Substitutions in a minibinder against the VapC9 PIN-like domain

A phenylalanine on a strand near the end of the target's chain was the one aromatic residue in a site otherwise made of aliphatic side chains, polar groups and exposed backbone. The target was the VapC9 PIN-like domain-containing protein from unclassified Candidatus Micrarchaeota, and the binder was a helical minibinder of 79 residues. All structures and binding effects were computed, not measured, and may be mistaken.

Target sequence: MLDTNFLLLPFERRIDVFEGVERLLEEPVQFVVLKECLDEARASRLFKSVEAMVAKKARVVSAGKGKPDDLILSWAKENGAVVCTADARLRIRLKKLGVPVILLKGESRLDFA

Starting binder: SRLDRMKRRAIRLLIKVHALGRQIRAAKGKDKALIKAFLKYSKKFRKVAKKLLRDPQLRGLYNLVKENYKMQKRAYKRQ

Modelled complex:
Amino acid sequence: MLDTNFLLLPFERRIDVFEGVERLLEEPVQFVVLKECLDEARASRLFKSVEAMVAKKARVVSAGKGKPDDLILSWAKENGAVVCTADARLRIRLKKLGVPVILLKGESRLDFA
Amino acid sequence: SRLDRMKRRAIRLLIKVHALGRQIRAAKGKDKALIKAFLKYSKKFRKVAKKLLRDPQLRGLYNLVKENYKMQKRAYKRQ
Repeated sequence: MLDTNFLLLPFERRIDVFEGVERLLEEPVQFVVLKECLDEARASRLFKSVEAMVAKKARVVSAGKGKPDDLILSWAKENGAVVCTADARLRIRLKKLGVPVILLKGESRLDFA
Repeated sequence: SRLDRMKRRAIRLLIKVHALGRQIRAAKGKDKALIKAFLKYSKKFRKVAKKLLRDPQLRGLYNLVKENYKMQKRAYKRQ
């Protein structure tokens, strides 16, 4: 599961987050993006690029009403997902629930938090 | 580092354990093969995580997986 800021990384930092995650996990995985996180990306000038990428690479799901961070937490806990995020507050909350977190370390390497 | 590699292996095993747990719930606990696999990967995770107990995150996960293992082992034996 990728949050809004992780969806921007391919365009802002030229990082293939999908290949990076699969390399880290050592297997092909199903990528999931919350519709609520994708909608948040509408404020970015990169939205059209993000939308096209997500349509090719991920499954879009809706988690209902609420703030994107709260929806990420509940969905990931219920579904046993791994979360990709750079948000330190979300990372701390996810770790308390035992949810594995992937973040960007340094300029280009994805790793577990 | 060697510790980083061990942590990554533990987390990959944990991800497998979580996925099997979901499959067991979807099958309403009636698929003995899923429970057997869950017990196998839970043991693999604990073996690796036991070497990493200085990390509070891995210590917490070790204890959680140990408790879930006991519950599923009892469920397996009742079938």

At the start, the binder met the target through Arg8, Ile11, Arg12, Ile15 and Arg22 on helix 1, and Gln57 and Leu61 on helix 3. Each step altered the working design, meaning the best binder so far.

1. With tyrosine in place of Ile11 and proline in place of Leu61, predicted affinity held about level. Tyrosine lay against the target's Pro100 and Phe112, and proline against its Gly98, as their predecessors had. Neither substitution was kept.

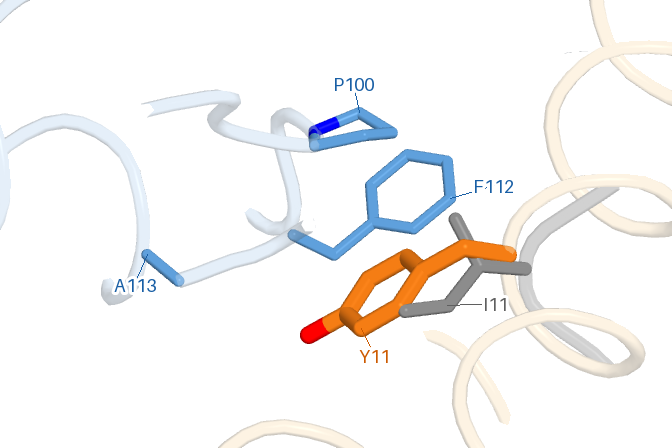
Tyrosine (orange) in place of Ile11 (gray), with target Pro100, Phe112 and Ala113 (blue). Each close-up shows one of several predicted models, with close polar atoms joined by dashes; the text counts only contacts that most of the models share.

2. Lysine in place of Arg8 was a large predicted regression. Arginine had formed a salt bridge with target Asp111 and rested on Phe112, despite the like charge of target Arg109 nearby. The variant could not be placed reliably, suggesting that positive charge alone could not replace arginine's reach and flat guanidinium group.

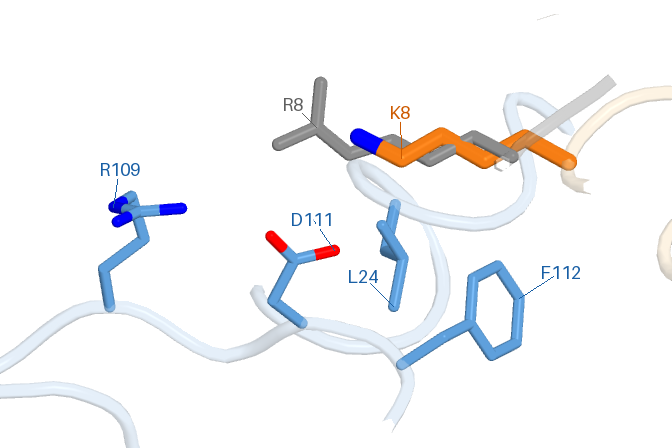
Lysine in place of Arg8, with target Arg109, Asp111 and Phe112.

3. The predicted effect of leucine in place of Lys7, asparagine in place of Arg8, alanine in place of Arg25 and phenylalanine in place of Leu61 was strongly negative. No dependable complex emerged. Lys7 and Arg25 had only grazed target Ala113 and Glu78, respectively, so losing Arg8 was a plausible cause.

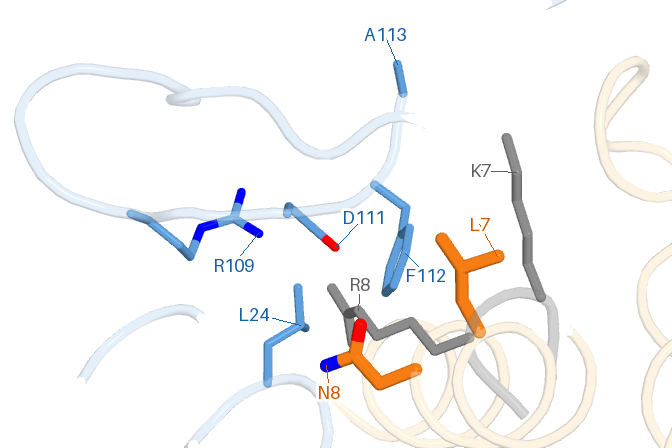
Asparagine in place of Arg8 and leucine in place of Lys7, with target Asp111, Phe112 and Ala113.

4. With tyrosine in place of Leu14, on helix 1, the modelled hold on the target was firmer. Leucine had only brushed target Gly98 and Pro100, whereas tyrosine settled against the proline, a ring that often pairs well with aromatics. Binder Arg8 also gained packing against target Leu24 and Asp111. This became the working design.

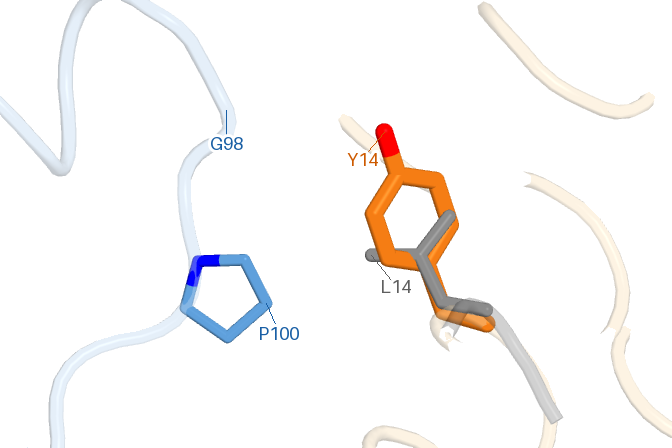
Tyrosine in place of Leu14, with target Gly98 and Pro100.

5. For glutamate in place of Arg22 and serine in place of Leu61, the computed verdict was severely detrimental. Arginine had hydrogen-bonded to the backbone of target Asn79, and leucine had covered target Gly98. The variant's placement was uncertain; repulsion from target Glu78 may have contributed.

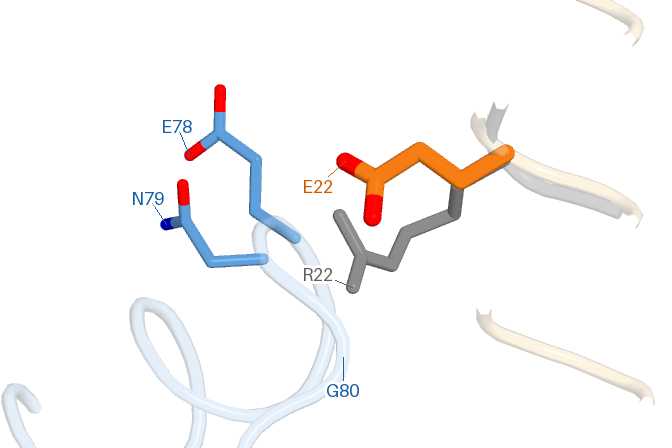
Glutamate in place of Arg22, laid onto the earlier design's pose, with target Glu78, Asn79 and Gly80.

6. When valine went in place of Ile15, predicted affinity scarcely moved. Valine kept the target's Val82 and Pro100 but traded its Phe112 for Leu25. Contacts elsewhere were both gained and lost, perhaps cancelling out, and Ile15 stayed.

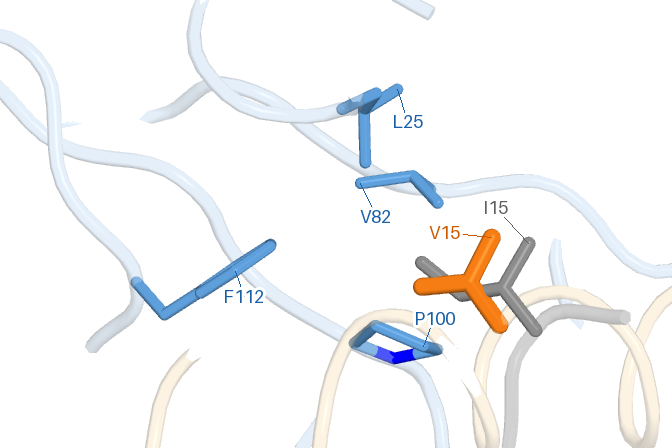
Valine in place of Ile15, with target Leu25, Val82, Pro100 and Phe112.

7. Glycine in place of Arg22 with methionine in place of Leu61 was a large predicted improvement. Local contacts did not explain it: glycine gave up the hydrogen bond to target Asn79, and methionine found no steady partner. Elsewhere, binder Tyr14 gained packing and a backbone hydrogen bond at target Gly98, and binder Lys16 a salt bridge with target Glu27, although binder Lys7 and Arg8 lost some contacts. The helix may have reseated itself. Both substitutions were carried forward, their separate shares unknown.

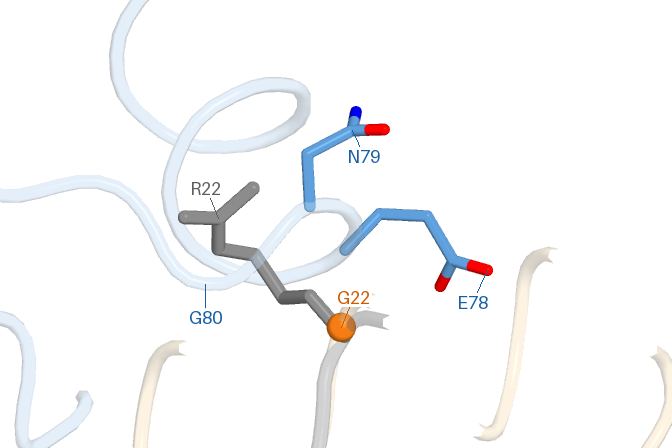
Glycine in place of Arg22, the old binder laid onto the new pose, with target Glu78, Asn79 and Gly80.

8. The effect of isoleucine in place of Ala19, on helix 1, was predicted to be neutral. The larger side chain still only skimmed target Gly80, although binder Ile15 gained contact with target Leu25. Alanine stayed.

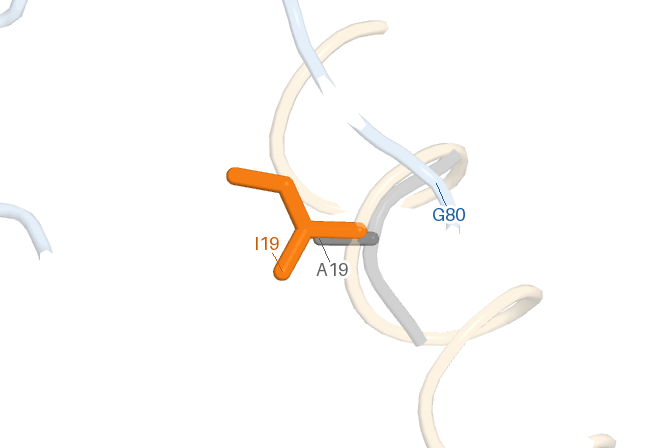
Isoleucine in place of Ala19, with target Gly80.

9. With leucine in place of Ile11 and glutamate in place of Tyr14, the modelled hold was much looser. Leucine still met target Phe112, but glutamate lost the tyrosine's hydrogen bond and close fit at target Gly98 and Pro100. That loss probably outweighed a new bond from binder His18 to the backbone of target Ala76.

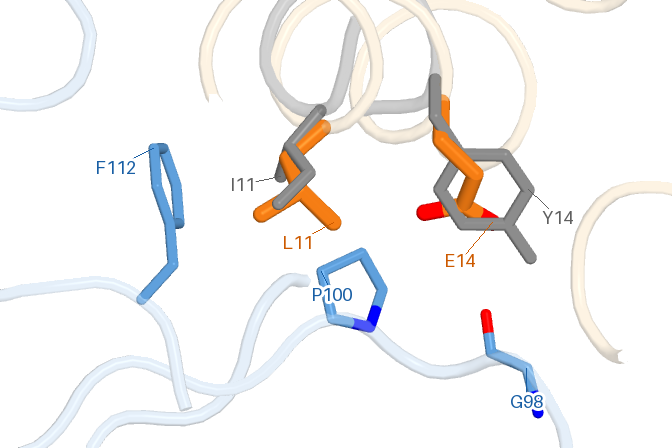
Glutamate in place of Tyr14 and leucine in place of Ile11, with target Gly98, Pro100 and Phe112.

10. For isoleucine in place of His18, on helix 1, the computed verdict was detrimental. Histidine had lain across target Gly80, Ala81, Val99 and Pro100 and hydrogen-bonded to the Ala81 backbone. Isoleucine reached only Gly80 and Pro100, so a branched side chain seemed to fit this surface less well than a flat ring.

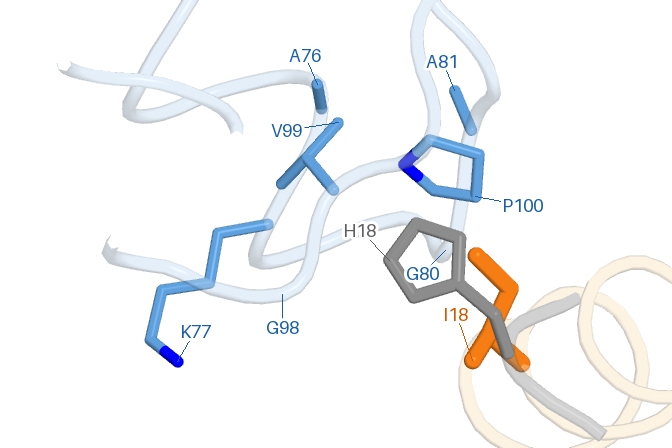
Isoleucine in place of His18, with target Gly80, Ala81, Val99 and Pro100.

11. With valine in place of Ile15, phenylalanine in place of His18, lysine in place of Ala27 and leucine in place of Gln72, predicted affinity held roughly steady. Valine behaved as in step 6, and positions 27 and 72 made no lasting contact. Phenylalanine preserved histidine's packing without its hydrogen bond, suggesting that the ring mattered more. None was kept.

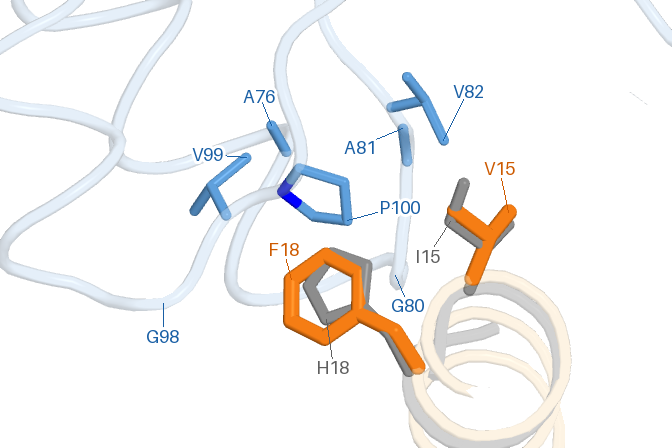
Phenylalanine in place of His18 and valine in place of Ile15, with target Gly80, Ala81, Val82, Val99 and Pro100.

12. Methionine in place of Ile11, glutamate in place of Gly29, arginine in place of Leu58 and valine in place of Ala75 made a predicted regression. The contacts offered no explanation: methionine still leaned on target Phe112, while the other positions, in a loop and on helix 3, had no steady target partner before or after.

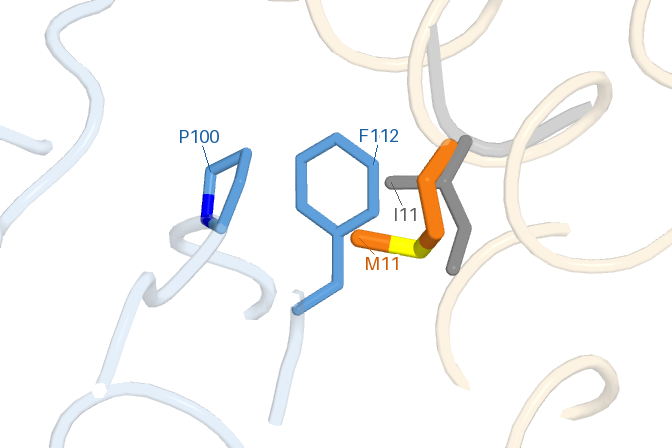
Methionine in place of Ile11, with target Pro100 and Phe112.

13. The predicted effect of valine in place of Ile11, glutamate in place of Arg12, arginine in place of His18 and tyrosine in place of Gly22 was sharply negative. No reliable binding arrangement was found. Arg12 had formed a salt bridge with target Glu26, bonded to the backbone of target Leu24 and lain along target Leu25 and Phe112. Reversing its charge could have caused repulsion, though any of the substitutions might have contributed.

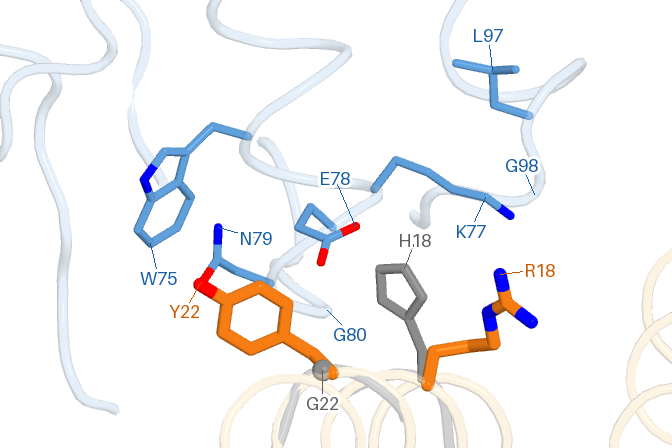
Arginine in place of His18 and tyrosine in place of Gly22, laid onto the earlier design's pose, with target Glu78, Asn79, Gly80 and Gly98.

14. With tyrosine in place of Arg12, methionine in place of both Ile15 and Arg25, and asparagine in place of Leu64, the modelled hold was far looser. Met15 kept its hydrophobic partners, and Leu64 had been marginal. However, the arginines' salt bridges to target Glu26 and Glu78 vanished along with their backbone hydrogen bonds, probably the main cost. Binder Arg8 also slipped off target Phe112.

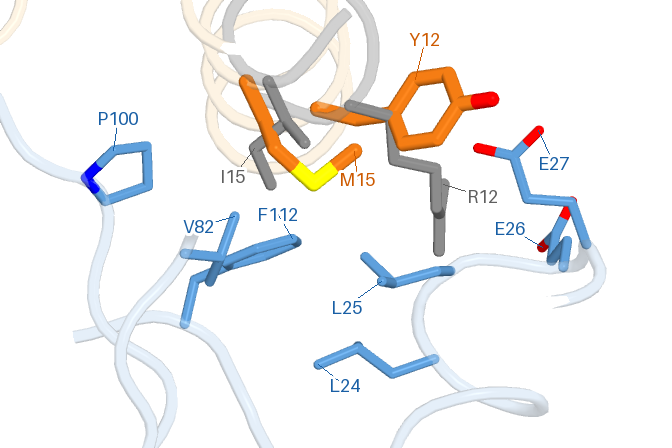
Methionine in place of Ile15 and tyrosine in place of Arg12, with target Leu25, Glu26, Val82 and Phe112.

15. For methionine in place of Ile11, valine in place of Ile15, asparagine in place of Ala19 and leucine in place of Met61, the computed verdict was beneficial. Met11 kept target Phe112, Val15 added target Leu25, Asn19 hydrogen-bonded to the backbone of target Gly80, and Leu61 regained target Gly98. Binder Gln57 also met target Lys95. No single substitution could be credited, and all entered the working design.

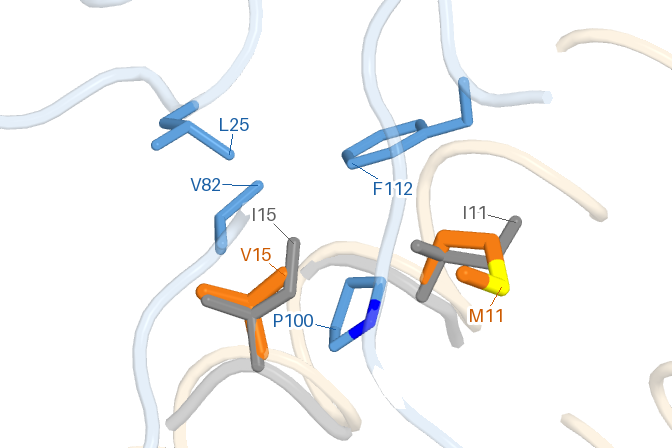
Valine in place of Ile15 and methionine in place of Ile11, with target Leu25, Val82, Pro100 and Phe112.

16. With phenylalanine in place of Arg8, valine in place of Met11, lysine in place of Arg25 and serine in place of Leu61, predicted affinity fell steeply. The variant had no trustworthy placement. Phenylalanine could not form the salt bridge to target Asp111, and step 2 made the loss of Arg8 a likely contributor.

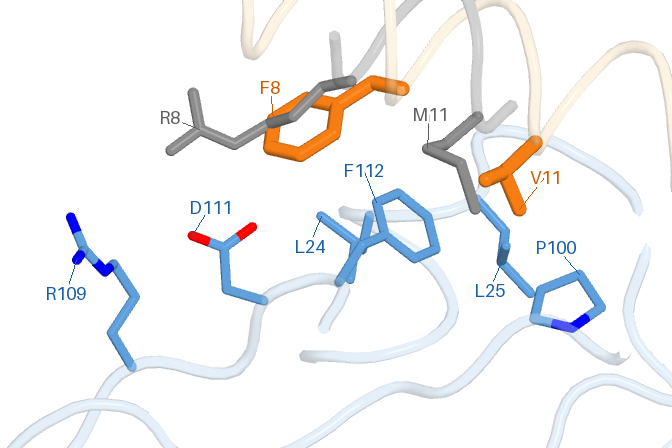
Phenylalanine in place of Arg8 and valine in place of Met11, with target Arg109, Asp111 and Phe112.

17. Histidine in place of Arg12 with threonine in place of His18 was a large predicted regression. The complex could not be modelled with confidence. Presumably the shorter, mostly neutral histidine paired poorly with target Glu26, while threonine lacked a ring to span target Gly80 and Pro100.

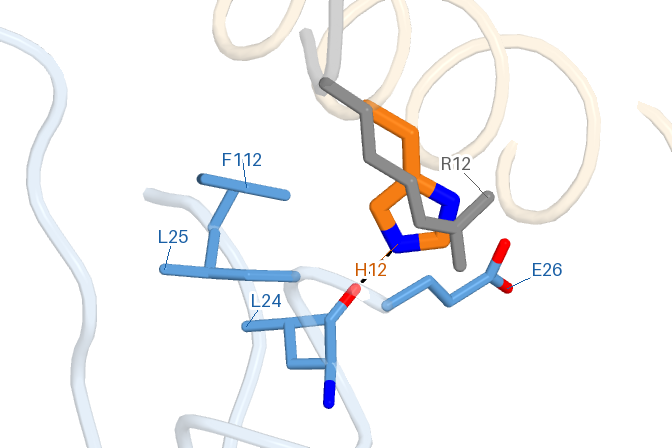
Histidine in place of Arg12, with target Leu24, Leu25, Glu26 and Phe112.

The best design came from step 15. It had a confidently modelled interface and was predicted to bind far better than the start, from which it differed by Met11, Tyr14, Val15, Asn19 and Gly22.

Final binder: SRLDRMKRRAMRLYVKVHNLGGQIRAAKGKDKALIKAFLKYSKKFRKVAKKLLRDPQLRGLYNLVKENYKMQKRAYKRQ

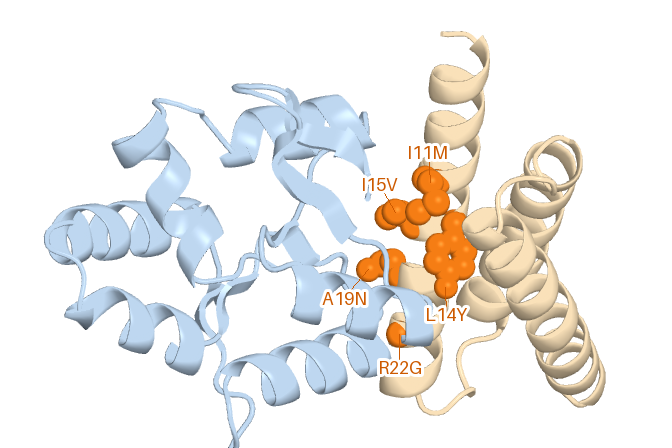
The final complex, with the target pale blue, the binder pale orange and side chains that differ from the start as orange spheres.

The predictions favored an interface carried by helix 1, with arginines at binder positions 8 and 12 resting on target Phe112 and pairing with its Asp111 and Glu26. Positions 11 and 15 accepted various hydrophobic side chains. Around target Pro100, rings were preferred: tyrosine at 14, and histidine or possibly phenylalanine at 18. The binder's Lys16, Asn19, Arg25, Gln57 and Leu61 supplied supporting contacts, and glycine looked suitable at 22, though it was never tested alone. The predictions argued against replacing Arg8, even with lysine, and against variants that lost Arg12, removed the ring at 14 or 18, or put glutamate at 12, 14 or 22.